The target is a DUF177 domain-containing protein from Campylobacterota. Its site combines a helix, a neighboring strand and several loops, with acidic side chains set among nonpolar ones. The binder is an 81-residue helical miniprotein. All structures and outcomes below come from a prediction model, and real binding may differ.

Target sequence: MNISFNRIGKLIQDFEIDSGDASMKGTLELSRRDSVMMNAHLSGKLELPCDVCAEPFDIMLDEDVRILLYNGIYNGSDSEYDIVEVEDSMINMDELMHSEIELIKSDYHRCETCKTKEERN

Starting binder sequence: NIKIALEKIYNLAETFSGKEQEEIKKLIAAMKVAALKPDKEELKKAIEILLEILKEYKGRKSRRMRRLRSNLKTLKEMLQQ

Predicted complex (target, then binder):
Amino acid sequence: MNISFNRIGKLIQDFEIDSGDASMKGTLELSRRDSVMMNAHLSGKLELPCDVCAEPFDIMLDEDVRILLYNGIYNGSDSEYDIVEVEDSMINMDELMHSEIELIKSDYHRCETCKTKEERN
Amino acid sequence: NIKIALEKIYNLAETFSGKEQEEIKKLIAAMKVAALKPDKEELKKAIEILLEILKEYKGRKSRRMRRLRSNLKTLKEMLQQ
């Protein structure tokens, strides 16, 4: 799903995309001339290997996502939200969702069996 | 394990975009080289230096940067055992 950066007007634009058992729903709103604020909610399930035992298990997704999408090179200062630079004035929503999923995978995830073992030690 | 923690840091670097991604990859380059050595003392030093640099980095409050620092601290703790 691709959304043209230049088609985002003063009105809030809704979106919904799915990938496997996960879904991301939200809004795109023009923030400044070259920036769009994405406010979204990521929900569903994600299967990944336990970081202790490598056995696959599911985690539940329930996260609010706030990203400033910038059309060009962003040279701003410190920000509490992530900045994503877009190219060719096109917002690829599927790539954004995949990036958010990869960000979640970067956390350290333990299955219930491994959590129990560590607590007893 | 150290290998898993390193892989998470490398994959996390790929989630940054544009010029910031290039800067992050350059910053972790010394850590990547140190991680290939059998003696992990250089890796410990590289992580300490990287954590100090990231305290003053632009965008240090972003989710990606906070996760990067958290993963580095986890790796540091693994190396101290």
């Amino acid at each position: 799903m691709n959304i043209s950066f230049n088609r985002i007007g003063k009105l809030i634009q809704d979106f919904e995309i799915d990938s496997g058992d996960a879904s991301m729903k939200g809004t795109l709103e023009l923030s400044r001339r070259d920036s769009v604020m994405m406010n979204a909610h990521l929900s569903g399930k994600l299967e990944l290997p336990c970081d202790v035992c490598a056995e696959p298990f599911d985690i539940m997704l329930d996260e609010d996502v706030r990203i400033l999408l910038y059309n060009g090179i962003y040279n701003g200062s410190d920000s509490e939200y992530d900045i994503v630079e877009v190219e060719d004035s096109m917002i690829n929503m599927d790539e954004l969702m995949h990036s958010e999923i990869e960000l979640i995978k970067s956390d350290y995830h333990r299955c219930e069996t491994c959590k129990t073992k560590e607590e007893r030690n | 394990n150290i290998k898993i923690a390193l892989e998470k840091i490398y994959n996390l670097a790929e989630t940054f975009s544009g010029k910031e991604q290039e800067e992050i990859k350059k910053l972790i380059a010394a850590m990547k080289v140190a991680a290939l050595k059998p003696d992990k003392e250089e890796l410990k030093k590289a992580i300490e230096i990287l954590l100090e640099i990231l305290k003053e980095y632009k965008g240090r409050k972003s989710r990606r940067m906070r996760r990067l620092r958290s993963n580095l601290k986890t790796l540091k703790e693994m190396l101290q055992q």

Initially, binder helix 1 reaches target D51, E102 and S106, the loop before helix 4 meets target D78, and helix 4 presents arginines to target D82, E100 and D107. Each candidate is built on the best design so far, the incumbent, and compared with it. Mutated positions always belong to the binder, and their contact partners to the target.

The computed effect of K44L/R64H is strongly positive for binding. Position 44, in helix 3, has no lasting target contact either way. In helix 4, H64 stays against target L103 but gives up arginine's salt bridges to D82 and E100 and its hydrogen bond to S99. The binder shifts, gaining a backbone hydrogen bond from G59 to target D82 and a salt bridge from R60 to target E85. The new placement may outweigh the losses, and this candidate becomes the incumbent.

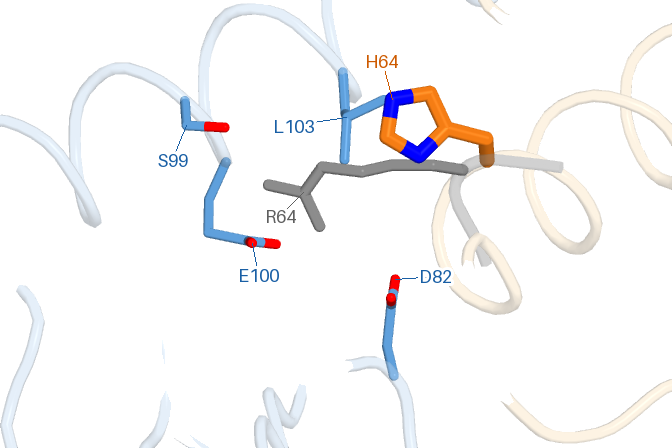
R64H beside target D82, S99, E100 and L103, with the old side chain gray, the new one orange and target residues blue. Each close-up shows one of several predicted models, with close polar atoms joined by dashes; the description keeps to bonds found in a majority of the models.

Predicted binding after R60Y/S70H deteriorates sharply. Loop residue 60 loses its salt bridge to target E85 and finds no stable replacement, while H70 in helix 4 leans onto D107. Binder G59 also loses its backbone bond to target D82, suggesting a loosened loop.

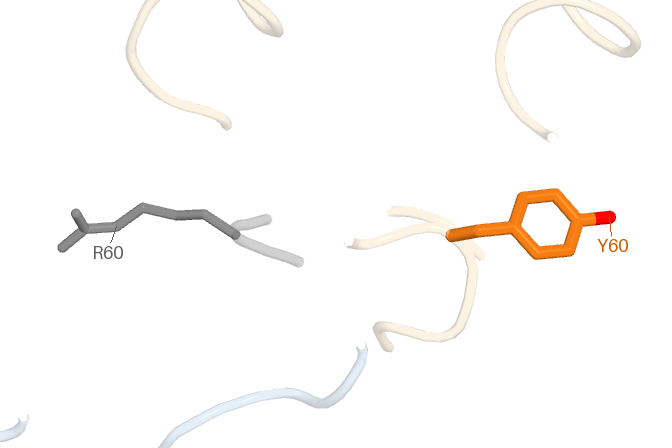
R60Y, with the old binder overlaid on the new pose and no target residue near enough to draw.

Modelled affinity following N1S/G59N turns out much lower. The terminal serine gains a backbone hydrogen bond to target Y108, but N59 only grazes S79 and E80 where glycine bonded to D82. The bridge from binder R60 to target E85 also disappears, so the loop again seems displaced.

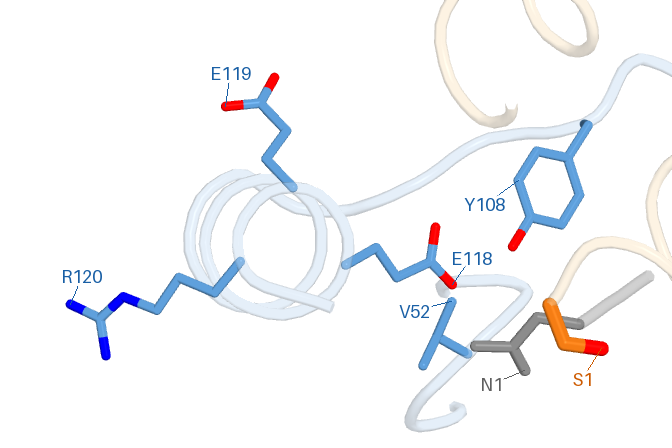
N1S near target V52 and Y108.

Against the incumbent, E20K/K61R is computed to be positive for binding. Position 20, in helix 2, loses a marginal contact with target S77. Loop residue 61 keeps its backbone bond to D82 and, as arginine, also pairs with the I83 backbone, lies against V84 and hydrogen-bonds to S99. Tying the target's strand to its helix plausibly explains the gain. The binder shifts again, bringing its L12 and T15 against the target helix, and both mutations are retained.

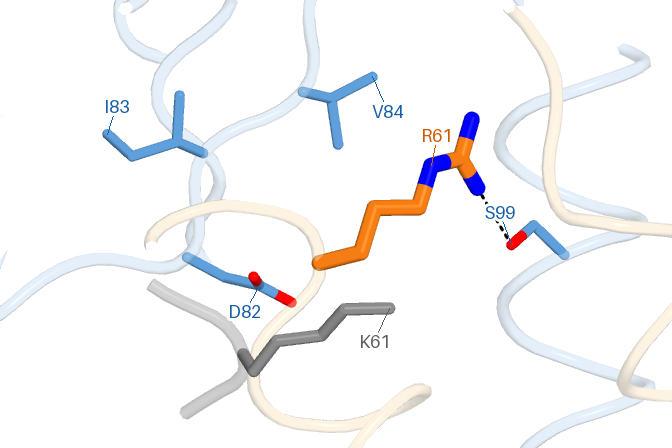
K61R with target D82, I83, V84 and S99.

Predicted binding after T15S/R67I falls steeply, and the model cannot place the binder reliably. In the incumbent, T15 of helix 1 rests against target S99 and E102, while R67 of helix 4 hydrogen-bonds to S106 and the L103 backbone and forms a salt bridge with D107. Isoleucine's side chain can supply none of these polar links, and serine lacks threonine's methyl group.

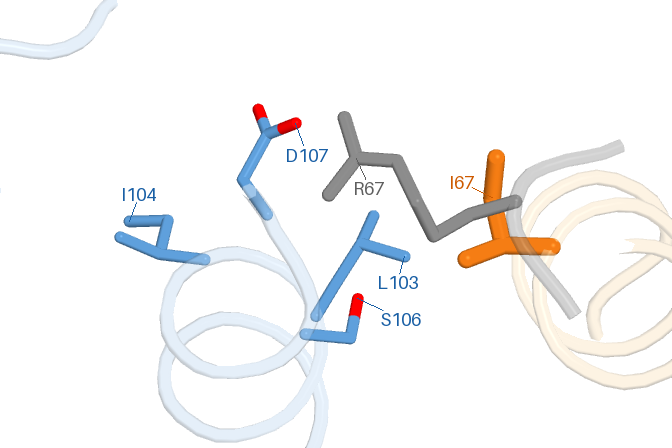
R67I with target L103, S106 and D107.

Expected affinity following R63K/R67Y is much lower. K63 in helix 4 still touches target L103 but loses the salt bridges to D82 and E100. Y67 covers the same residues as arginine without its hydrogen bonds or salt bridge. Surface coverage alone appears insufficient on this acidic patch.

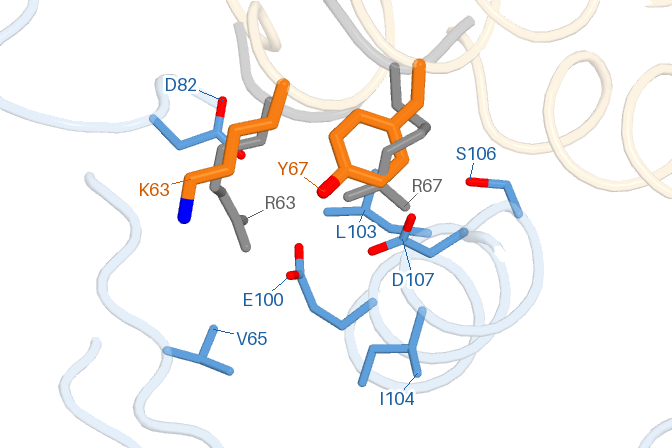
R63K/R67Y with target D82, E100, L103, S106 and D107.

The computed effect of K8T/R61I is strongly negative for binding, with no dependable complex emerging. K8 in helix 1 had bridged to target D51 and bonded to the D107 backbone, which short, neutral threonine is ill suited to do. Isoleucine at 61 cannot make the side-chain bond to S99. Either loss could be responsible.

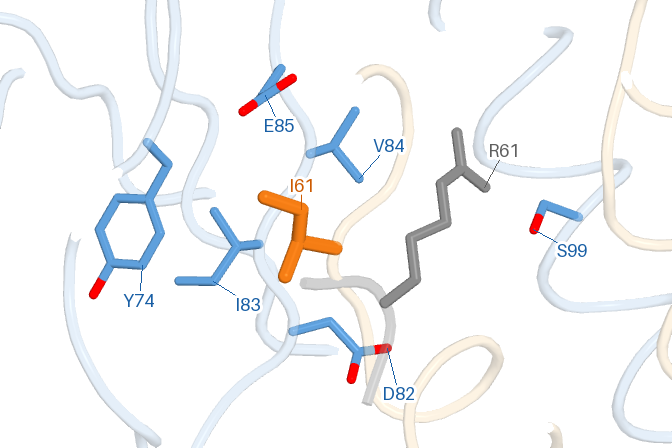
R61I with target D82, I83, V84 and S99.

Predicted binding after K8R/R60E deteriorates. R8 reproduces lysine's contacts with target D51, S106 and D107. E60, however, leaves Y74 and puts a negative charge beside E85, where arginine formed a salt bridge. Repulsion is a likely contributor, although binder L12 also loses its hold on the target helix.

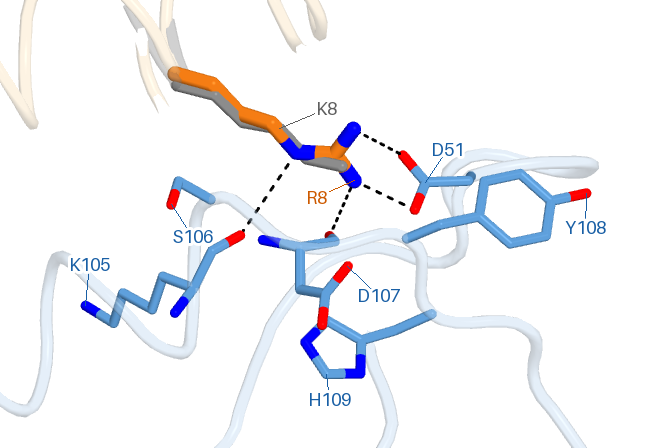
K8R with target D51, S106 and D107.

Modelled affinity following L12M/S62E is essentially unchanged. Methionine in helix 1 keeps leucine's contacts with target E102 and S106 and adds L103. E62, at the start of helix 4, loses serine's side-chain bond to D82 but preserves the backbone one. Both positions appear to allow some latitude, and the incumbent stands.

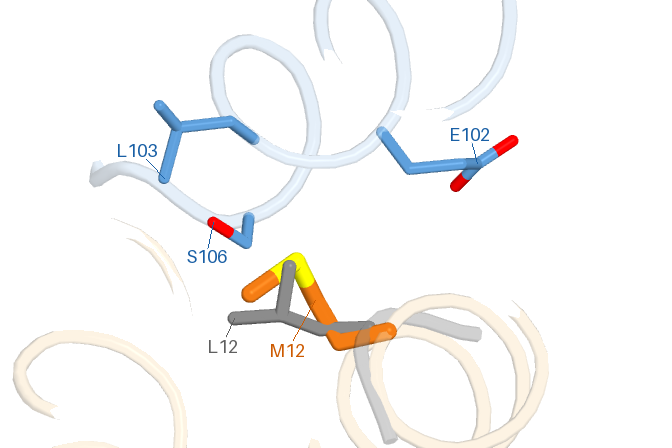
L12M with target E102, L103 and S106.

Relative to the incumbent, K8M/L12Y is computed to be strongly negative for binding, and the binder's placement becomes uncertain. Methionine has roughly lysine's length but no charge to offer target D51. Tyrosine may also be too bulky for leucine's place against E102 and S106.

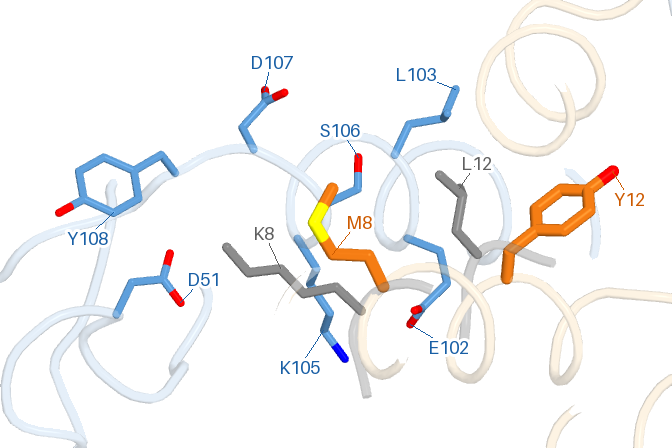
K8M/L12Y with target D51, E102, S106 and D107.

Predicted binding after H64V/R67N weakens. Valine only brushes target S99 and L103, losing histidine's hydrogen bonds to S99. N67 still hydrogen-bonds to S106, D107 and the L103 backbone, but cannot form a salt bridge. Helix 4 probably suffers from both the reduced contact and the missing charge.

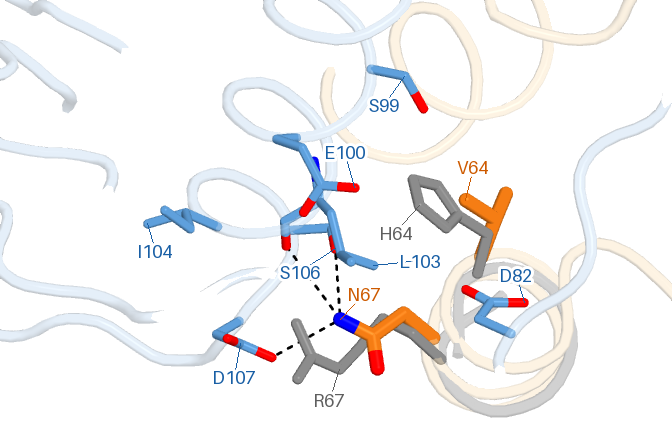
H64V/R67N with target S99, L103, S106 and D107.

Expected affinity following R60H/R63K/R67Q/N71L turns out lower. H60 trades the salt bridge with target E85 for a bond to its backbone, and K63 again fails to bridge D82 and E100. Q67 hydrogen-bonds to S106 and D107 without a charge, while L71 in helix 4 drops the bond to the S106 backbone. The decline may reflect these accumulated polar losses.

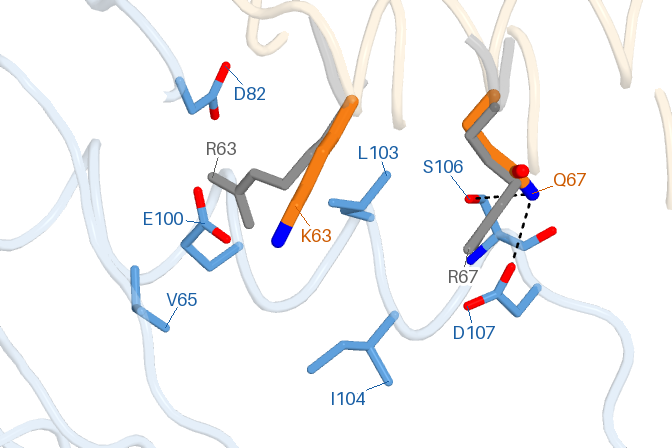
R63K/R67Q with target D82, E100, S106 and D107.

The computed effect of T15R/S17H/R60L/R61N is strongly negative for binding, and no credible arrangement is found. Arginine may crowd threonine's place against target S99 and E102, whereas loop residue 17 had only skimmed E87. Leucine removes the charge facing E85, and N61 is probably too short to span V84 and S99. These effects cannot be separated.

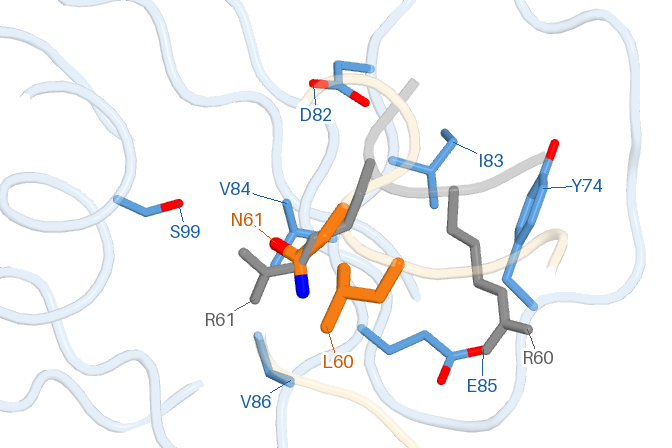
R60L/R61N overlaid on the earlier pose, with target Y74, I83, V84, E85 and S99.

Predicted binding after I49K/G59N/R60V/S62V improves. Position 49, in helix 3, remains off the interface. N59 now settles against target G76 and S77, unlike in its earlier appearance. V60 keeps the contacts with Y74, I83 and E85 without a salt bridge, so that bridge appears dispensable here. V62 retains its backbone bond to target D82, and binder R63 adds another. A better-seated loop is a plausible explanation, though no single mutation can be credited, and all four carry forward.

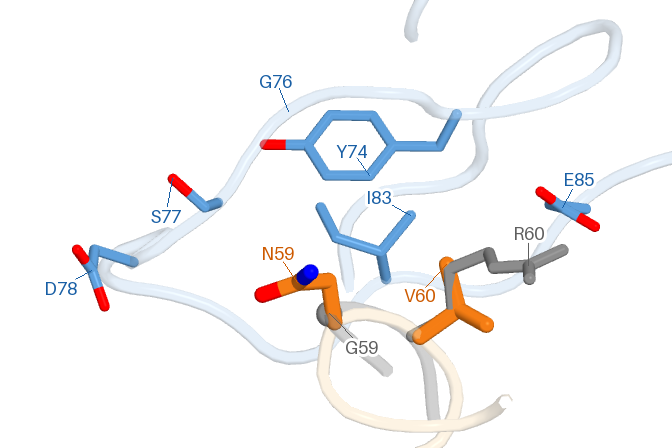
G59N/R60V with target Y74, G76, S77, I83 and E85.

Modelled affinity following T15D/R67N is much lower. D15 still touches target S99 but withdraws from E102, as might be expected of like charges. N67 once more keeps hydrogen bonds while losing the D107 salt bridge. Both mutations make the binder less complementary in charge to the site.

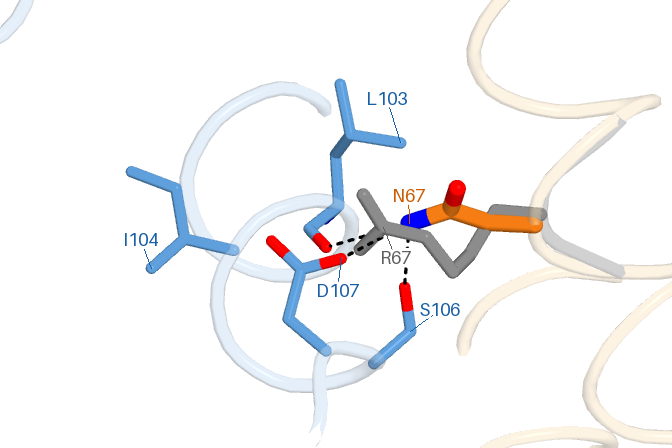
R67N with target L103, S106 and D107.

Against the incumbent, N1M/K8R/N11R/R61K is computed to be negative for binding. M1 makes no lasting target contact, and R8 keeps the D51 bridge but loses the D107 backbone bond. R11 in helix 1 gains a salt bridge to E102, yet sits near the target's positive K105. K61 keeps its hydrogen bonds but leaves V84. The added bridge apparently does not offset the rest.

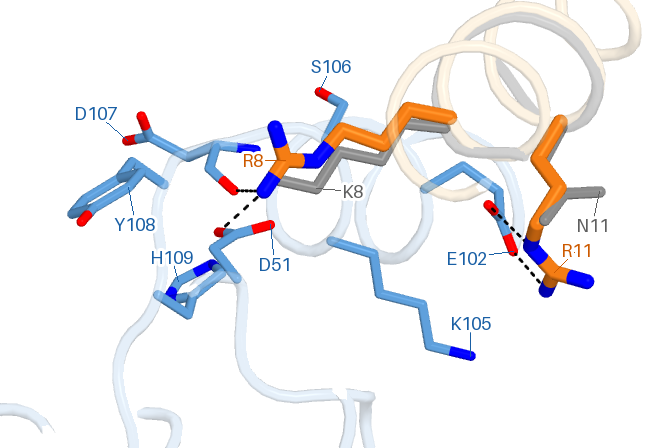
K8R/N11R with target D51, E102, K105 and D107.

The best design overall carries E20K/K44L/I49K/G59N/R60V/K61R/S62V/R64H. Its modelled interface is confident, and its predicted binding is far better than that of the starting binder.

Final binder sequence: NIKIALEKIYNLAETFSGKKQEEIKKLIAAMKVAALKPDKEELLKAIEKLLEILKEYKNVRVRHMRRLRSNLKTLKEMLQQ

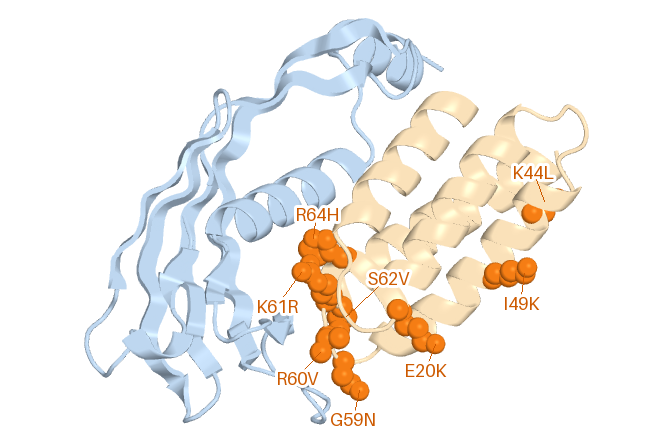
The final complex, with the target pale blue, the binder pale orange and side chains that differ from the start as orange spheres.

The predictions favor positive charges placed precisely against this target's acids: binder K8 at target D51, R63 at D82 and E100, and R67 at D107. Every candidate replacing one of these fares worse, although always alongside other mutations. The binder loop is best modelled with its backbone bonded to target D82 and I83, R61 reaching across V84 to S99, and N59 and compact V60 lying against the surface around Y74 and G76. Along the target helix, the model prefers small, neutral T15, leucine or methionine at 12, and hydrogen-bonding H64 and N71.

The predictions argue against acidic residues facing target E85 or E102, neutral replacements at binder positions 8 and 67, and treating lysine and arginine as interchangeable. They also do not reward every salt bridge, since those at binder positions 60 and 64 are given up in candidates with better predicted binding.